Mutating an antibody against a Staphylococcus DUF3846 domain-containing protein

Target (residues unprefixed): MRTFYMYSEKTQSLTTINAHETVDTLKLFYQIIGCNIVEMVYLDHGITIVVDEEGLLKNPIDINVIKEKKTNQTMQMTGNMIFIAIDEYGQTVGLNEKQMKYIEKELEIVTIPISLLT

Starting antibody Fv (heavy chain H:, light chain L:, each numbered sequentially): VH: QVQLQQSGTELMRPGASVKISCKAFGYIVLVYRINWMKQRPGQGLDWIGYINYLFGDGTNNRKFKGKATLTVDRSSSTAYMELSSLTSEDSAVYYCARAGRNSDIYDYWGQGTLVTVSA VL: DIVLTQSPTYLAVSLGQRATISCRASESYSYGSWKQMHWYQQKPGQPPKLLIYRATNLLSGIPARFSGSGSRTDFTLTINPVETDDVATYYCQQYETRHTTFGSGTKLEIK

The two are predicted to dock like this:
Amino acid sequence: MRTFYMYSEKTQSLTTINAHETVDTLKLFYQIIGCNIVEMVYLDHGITIVVDEEGLLKNPIDINVIKEKKTNQTMQMTGNMIFIAIDEYGQTVGLNEKQMKYIEKELEIVTIPISLLT
Amino acid sequence: QVQLQQSGTELMRPGASVKISCKAFGYIVLVYRINWMKQRPGQGLDWIGYINYLFGDGTNNRKFKGKATLTVDRSSSTAYMELSSLTSEDSAVYYCARAGRNSDIYDYWGQGTLVTVSA
Amino acid sequence: DIVLTQSPTYLAVSLGQRATISCRASESYSYGSWKQMHWYQQKPGQPPKLLIYRATNLLSGIPARFSGSGSRTDFTLTINPVETDDVATYYCQQYETRHTTFGSGTKLEIK
Repeated sequence: MRTFYMYSEKTQSLTTINAHETVDTLKLFYQIIGCNIVEMVYLDHGITIVVDEEGLLKNPIDINVIKEKKTNQTMQMTGNMIFIAIDEYGQTVGLNEKQMKYIEKELEIVTIPISLLT
Repeated sequence: QVQLQQSGTELMRPGASVKISCKAFGYIVLVYRINWMKQRPGQGLDWIGYINYLFGDGTNNRKFKGKATLTVDRSSSTAYMELSSLTSEDSAVYYCARAGRNSDIYDYWGQGTLVTVSA
Repeated sequence: DIVLTQSPTYLAVSLGQRATISCRASESYSYGSWKQMHWYQQKPGQPPKLLIYRATNLLSGIPARFSGSGSRTDFTLTINPVETDDVATYYCQQYETRHTTFGSGTKLEIK
């Protein structure tokens, strides 16, 4: 059983996803994010964010801002986000306890209307 | 389509400051960062730093702390780099490059800005 | 900081043969740095041009004779067969912990 976190743009909250080892993760990501192609965004600590590669082309009204608390550095994404881990061979694996703690305690995630930024 | 257009050649004296620009065309800058690189004649590439277009936060290479200041003007989709206290060691071509959400893949580069510092 | 060491510094290859360029990272961090190793081609007077991203992914529009491989600290760019248009300097690049490093460069020539 692999554990992922999902940030829902709509609810603006993290939720847990559990996927059996036999699940086709790419199809799962397409379904949860609502897209046909994903982009992987690599963070520290072996954590990867999966997002819609074409999210900006779909006329989004909101943008997710992710801030790392220790550095105050930010990054921006559109749409639902899935937090996964990648092993040393590039295979998708579930988040471990340290990675889950890092996401919960060291990342601040907010969703902002794009109209406020333009 | 996607284009980064840099300001022109700068001929400078030692001790002066110079500000060069990088204007973005053909894409929405909200989820991208602008990186700056230095390349001396016949040499490799040194990463200077990046700036987050949306909020103006970023990170500089420790090597360029106090030398390079990165800023953005969101309304004009233009990034700037200011080099201070110029010396001959600052004579180089400077590139801006777009990084995707990974901040590490530079798929589009500006044409480069030559800065020459001479007495 | 990670240091990227490319070898050889200069590479002379006959037309139609295989060129192999190595890039070695001084350390490997928590999730395997091979995922963030990228390769660029640069010709005189031009900005670098992205060839391969994330070690193995060929950018659209780049000829199939370019390929990348490697993991952890050891990465390879392969050009097979080498053509005259491939005369250039090649750089590897890695991102780690909000810091970007470029390799020392490999100049490819036709012998």

All structures and binding changes here are computed predictions, not laboratory measurements.

Does H:V31L + H:D57N help or hurt?

Prediction: It hurts badly. In the starting design, H:V31 in CDR-H1 rests against the target's L56, I63 and Q76, while H:D57 in CDR-H2 hydrogen-bonds to T74. The variant cannot be placed reliably on the target, so contacts cannot show which mutation is responsible. The starting design remains the current lead.

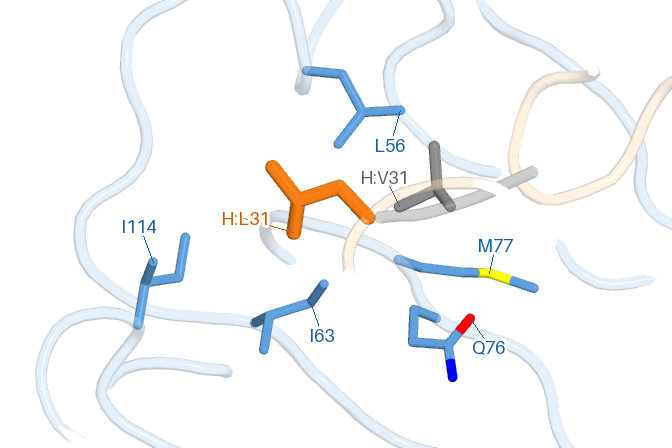
H:V31L near L56, I63 and Q76, with the old side chain gray, the new one orange and target residues blue. Each close-up shows one of several predicted models, with close polar atoms joined by dashes; some don't hold up in repeat predictions, and the text doesn't count them.

Does H:R101G + H:N102H leave binding better or worse?

Prediction: Better. In CDR-H3, H:R101 gives up a salt bridge to E39 and hydrogen bonds to the D52 and E53 backbone, and the glycine pairs backbone to backbone with Q76. H:N102 bonded to the M40 and Y42 backbone; the histidine bonds to E39 and the Q76 backbone, with its ring against V41, M75 and M77. Together they probably seat the loop more snugly. This variant becomes the current lead.

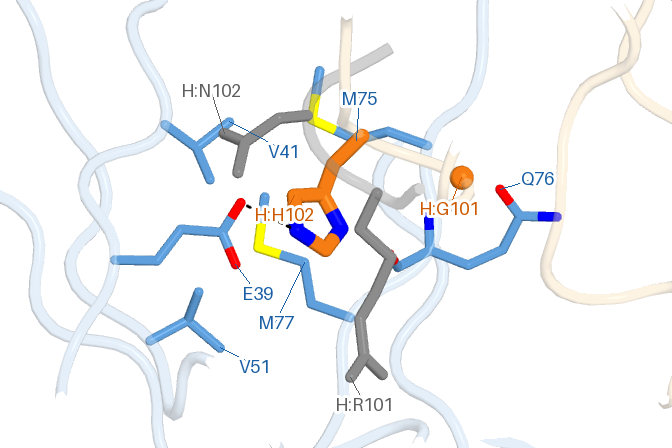
H:R101G + H:N102H near E39, V41, M75, Q76 and M77, with the old binder overlaid on the new pose.

How does predicted affinity change with H:Y50N + H:L54A?

Prediction: It falls. Both mutations shorten CDR-H2 side chains. Asparagine loses the hydrogen bond from H:Y50 to Q73, and alanine only grazes Q76 and L117, where H:L54 lay against both and V65. Lost reach is a likely cause, and the variant is dropped.

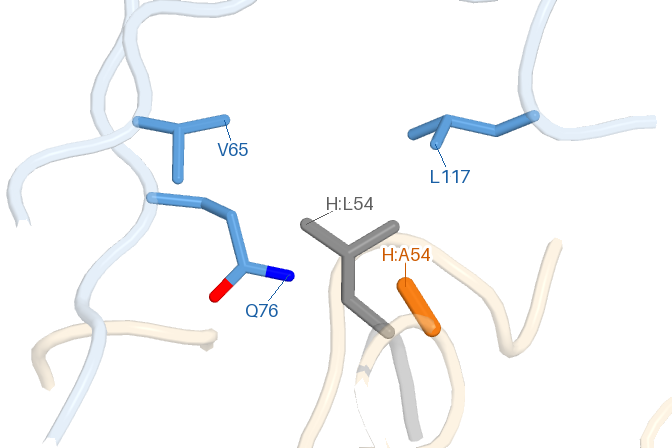
H:L54A beside V65, Q76 and L117.

Gain, loss or no change from H:N52P + H:T59D?

Prediction: A large loss. In CDR-H2, H:N52 hydrogen-bonds to T74 and Q76, while H:T59 only brushes Q73. Proline lacks asparagine's bonding groups and could distort the loop, but the variant yields no dependable pose in which to check that. The lead stands.

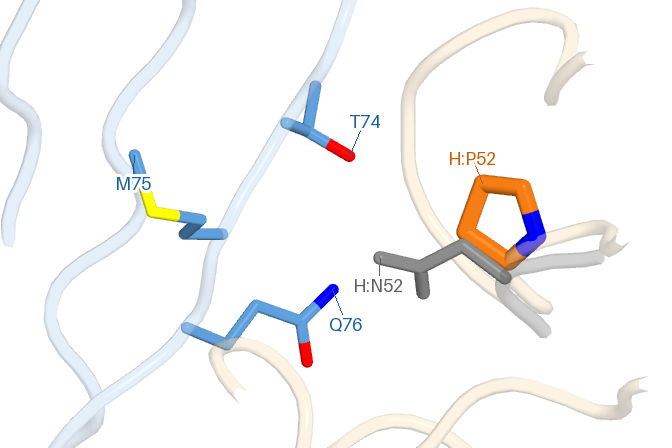
H:N52P beside T74, M75 and Q76.

What's the binding outcome of H:D57Q + L:W34H?

Prediction: A reduction. The longer glutamine still bonds to T74 but swaps its backbone for that of N72, and nearby H:N52 loses bonds to the T74 backbone and Q76. In CDR-L1, histidine keeps tryptophan's contact with G90 but not I86. Either change could contribute, and neither is kept.

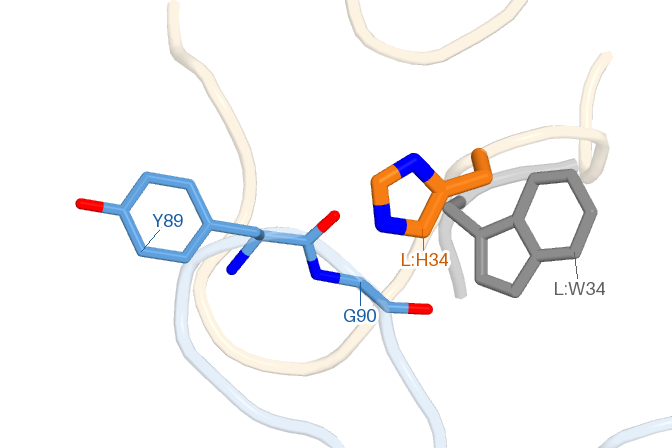
L:W34H near Y89 and G90, with the old binder overlaid on the new pose.

Does H:V31F + L:Y53A help or hurt?

Prediction: It helps greatly. Phenylalanine keeps valine's contacts with L56 and I63 and extends to P60, T78 and I114, apparently filling a largely nonpolar patch. The framework mutation L:Y53A removes a hydrogen bond to E53 and adds no contact. The ring is the likelier source of the gain, though the two arrive together. Both enter the current lead.

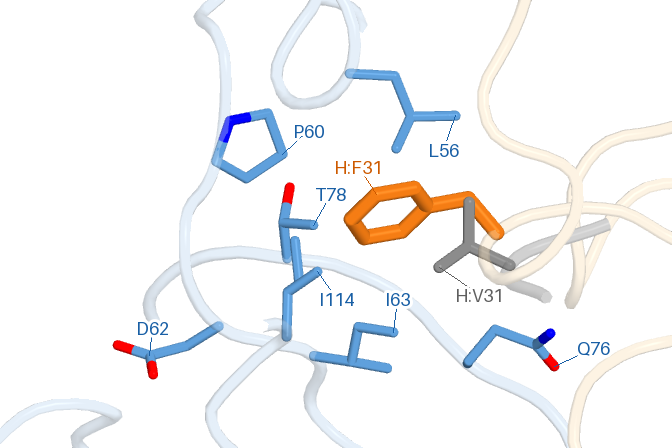
H:V31F among L56, P60, I63, T78 and I114.

Is binding better or worse with H:L30I + L:T97S?

Prediction: Better. In CDR-H1, isoleucine retains leucine's backbone bond to Q76 and contact with L117, but leaves I63. In CDR-L3, serine just grazes D44, where threonine had no lasting contact. L:Y31 also shifts from G46 toward D87 and E88. These small changes do not clearly explain the gain. This variant is now the current lead.

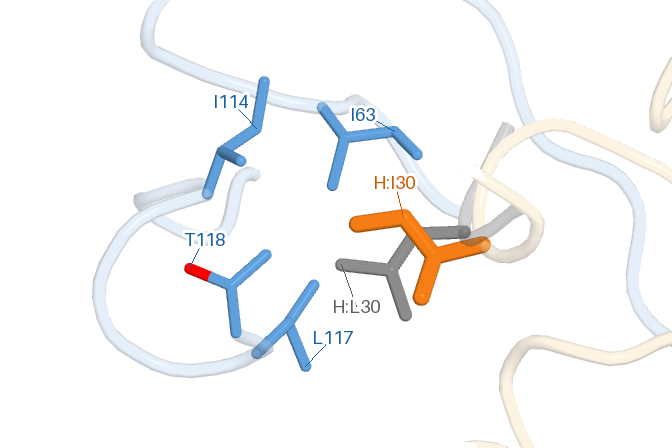
H:L30I near I63, I114 and L117.

What happens to predicted affinity with L:A53Y + L:R98Y?

Prediction: It holds steady. The restored L:Y53 only skims E53. In CDR-L3, L:R98 forms salt bridges with D44 and E68; tyrosine replaces them with a hydrogen bond to E68 and lies along T71, Q73 and M75. Added surface contact may offset the lost charge pairing. The lead is unchanged.

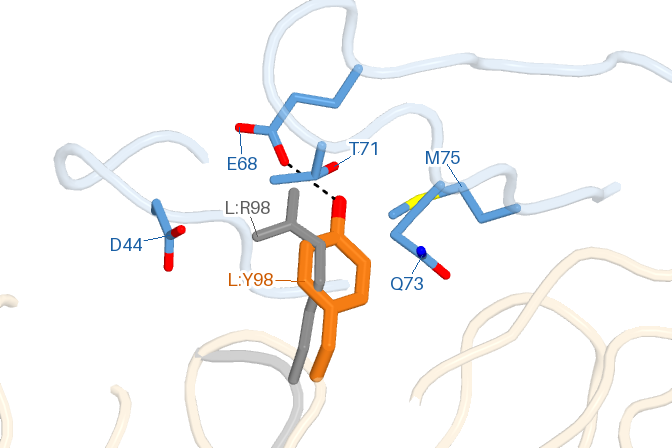
L:R98Y near D44, E68, T71, Q73 and M75.

Gain, loss or no change from H:Y32R + L:R54I?

Prediction: A large loss. H:Y32 in CDR-H1 leans on L56, which arginine scarcely reaches. In CDR-L2, isoleucine abandons the salt bridge from L:R54 to E39. The backbone bond from H:G101 to Q76 also disappears. Both substitutions seem poorly matched, with a charge beside a leucine and a hydrocarbon replacing a glutamate's partner. Neither is kept.

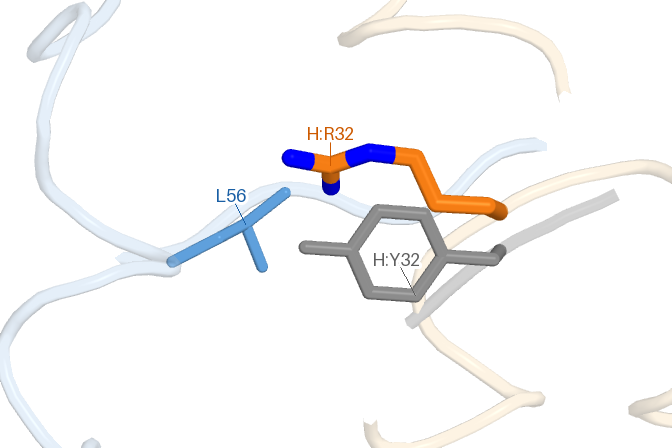
H:Y32R beside L56.

What's the binding outcome of L:G32N + L:R98Y?

Prediction: No meaningful shift. In CDR-L1, glycine's backbone hydrogen bond to Y42 becomes a packing contact from asparagine. L:Y98 again trades the salt bridges for a bond to E68 while touching Q73 and M75. These look like even exchanges, and the lead stays.

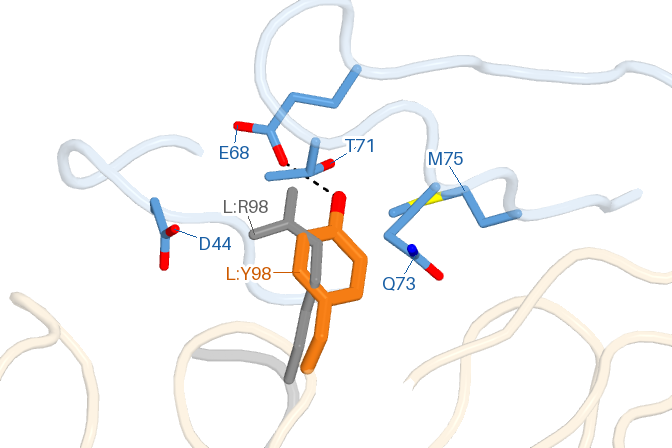
L:R98Y alongside D44, E68, Q73 and M75.

Does H:G101R + L:R98Y help or hurt?

Prediction: It hurts. Arginine regains the E39 salt bridge, but the backbone pairing with Q76 goes, and H:H102 loses M75 and the Q76 backbone. L:Y98 bonds to E68 as before. Since that tyrosine appears in two neutral variants, H:R101 is the likelier cause. The variant is set aside.

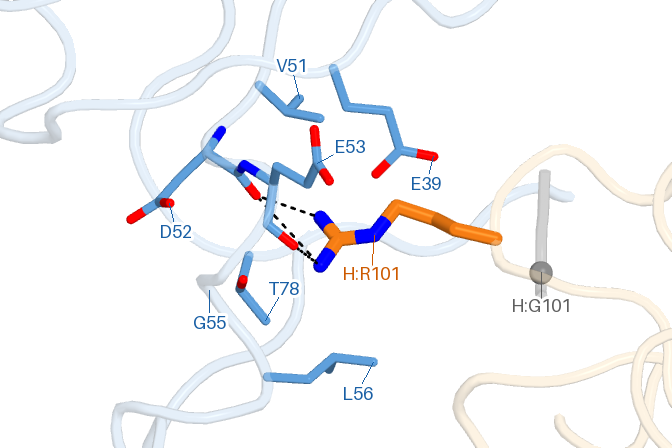
H:G101R near E39, V51 and D52, with the old binder overlaid on the new pose.

Does H:F55V + H:D57H leave binding better or worse?

Prediction: Much worse. In CDR-H2, valine touches T74 instead of phenylalanine's partner V65. Histidine loses aspartate's hydrogen bonds to T74 and only brushes N72. Every variant replacing H:D57 so far fares worse, suggesting that its short carboxylate suits this spot, although each carries a second mutation. The lead stands.

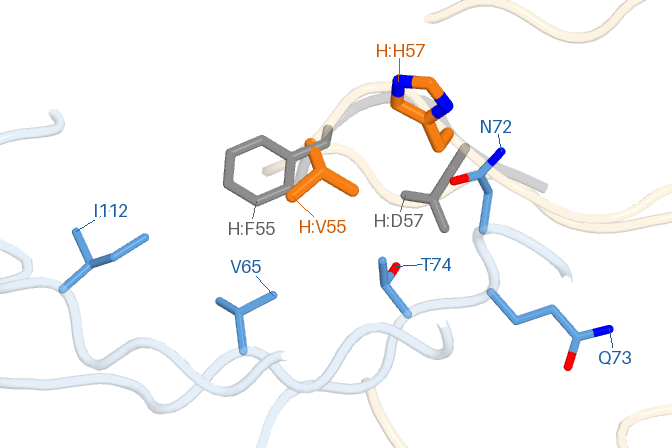
H:F55V + H:D57H near V65, N72 and T74.

How does predicted affinity respond to H:G100R + H:D107G?

Prediction: It holds steady. Neither CDR-H3 position makes lasting contact with the target, before or after. The loop's bonds to the Q76 backbone lapse, while H:H102 gains contacts with E39 and H:R74 bonds to the L117 backbone, perhaps compensating. Neither mutation is carried forward.

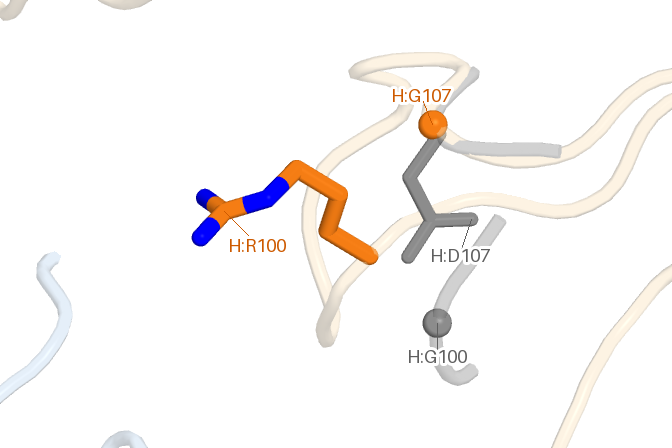
H:G100R + H:D107G, with the old binder overlaid on the new pose and no target residue close enough to draw.

Gain, loss or no change from L:G32S + L:E96R?

Prediction: No change. Like asparagine earlier, serine rests against Y42 in place of glycine's backbone bond. Position L:96 in CDR-L3 stays clear of the target with either charge, which may be why the reversal is tolerated. The lead is retained.

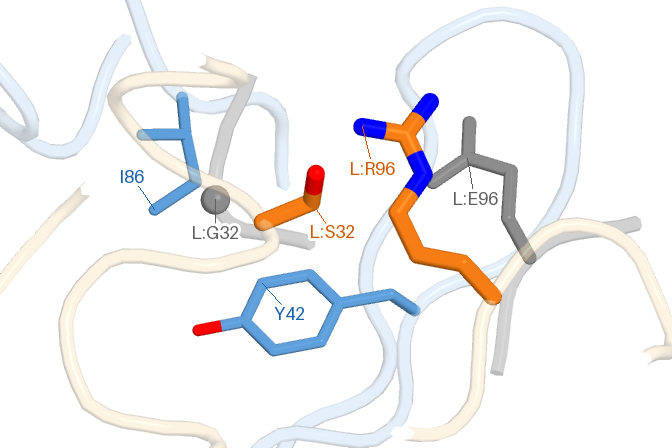
L:G32S + L:E96R, with Y42 and I86 shown.

What's the binding outcome of H:G101R + L:Y31S?

Prediction: A reduction. Arginine reaches L56 and the D52 backbone, but both CDR-H3 bonds to the Q76 backbone vanish, along with the M75 contact. In CDR-L1, serine keeps only glancing contacts where tyrosine covered I86, D87 and E88. Both losses may matter, and the variant is dropped.

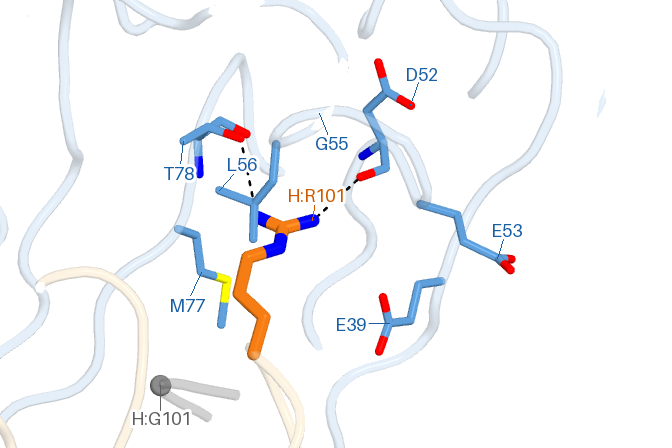
H:G101R near E39, D52 and L56, with the old binder overlaid on the new pose.

Does H:R33K + H:G101R help or hurt?

Prediction: It hurts. In CDR-H1, lysine preserves arginine's hydrogen bond to the T74 backbone. H:R101 pairs with E39 and touches V41, V51 and M77, yet the loop again loses M75 and the Q76 backbone. All three variants restoring this arginine fare worse, suggesting that its bulk displaces the loop. The lead stays.

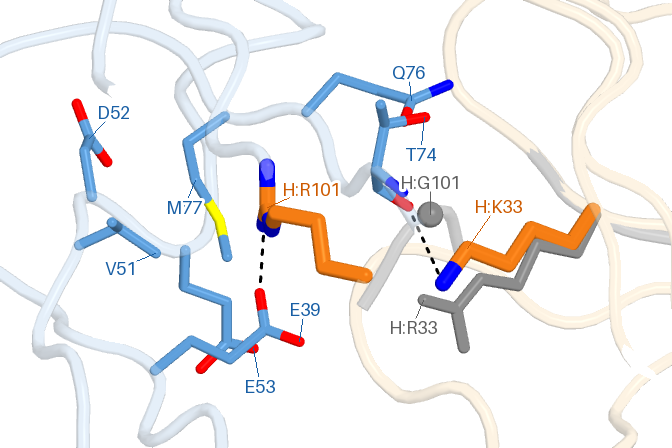
H:R33K + H:G101R near E39, V51, T74 and M77, with the old binder overlaid on the new pose.

The best design overall carries H:L30I + H:V31F + H:R101G + H:N102H + L:Y53A + L:T97S. It has a confidently modelled interface and is predicted to bind far better than the start.

Final sequence: VH: QVQLQQSGTELMRPGASVKISCKAFGYIVIFYRINWMKQRPGQGLDWIGYINYLFGDGTNNRKFKGKATLTVDRSSSTAYMELSSLTSEDSAVYYCARAGGHSDIYDYWGQGTLVTVSA VL: DIVLTQSPTYLAVSLGQRATISCRASESYSYGSWKQMHWYQQKPGQPPKLLIARATNLLSGIPARFSGSGSRTDFTLTINPVETDDVATYYCQQYESRHTTFGSGTKLEIK

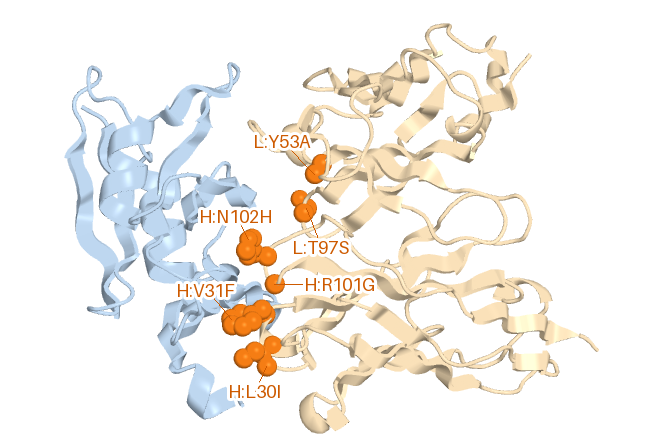
The final complex, with the target pale blue, the binder pale orange and side chains that differ from the start as orange spheres.

What does this target want from a binder?

The predictions favor close hydrogen bonding along the target's strand from Q73 to Q76, with nonpolar contacts around it. Short polar side chains at H:N52 and H:D57 hold T74, helped by H:R33. Glycine at H:101 with histidine at H:102 brings CDR-H3 against the Q76 backbone and the neighboring methionines. An aromatic ring at H:31 suits the patch around L56, I63 and I114, supported by H:Y32, while bulky hydrophobic residues at H:54 and H:55 cover V65 and L117.

On the light chain, the predictions favor keeping arginine at L:54 opposite E39 and tyrosine at L:31. Position L:98 appears to accept arginine or tyrosine, and L:32 accepts small polar residues. The changes to avoid are arginine at H:101, even when it gains a salt bridge, and shrinking the CDR-H2 side chains or disturbing their bonds to T74. Because mutations come in pairs throughout, these single-position preferences remain inferences.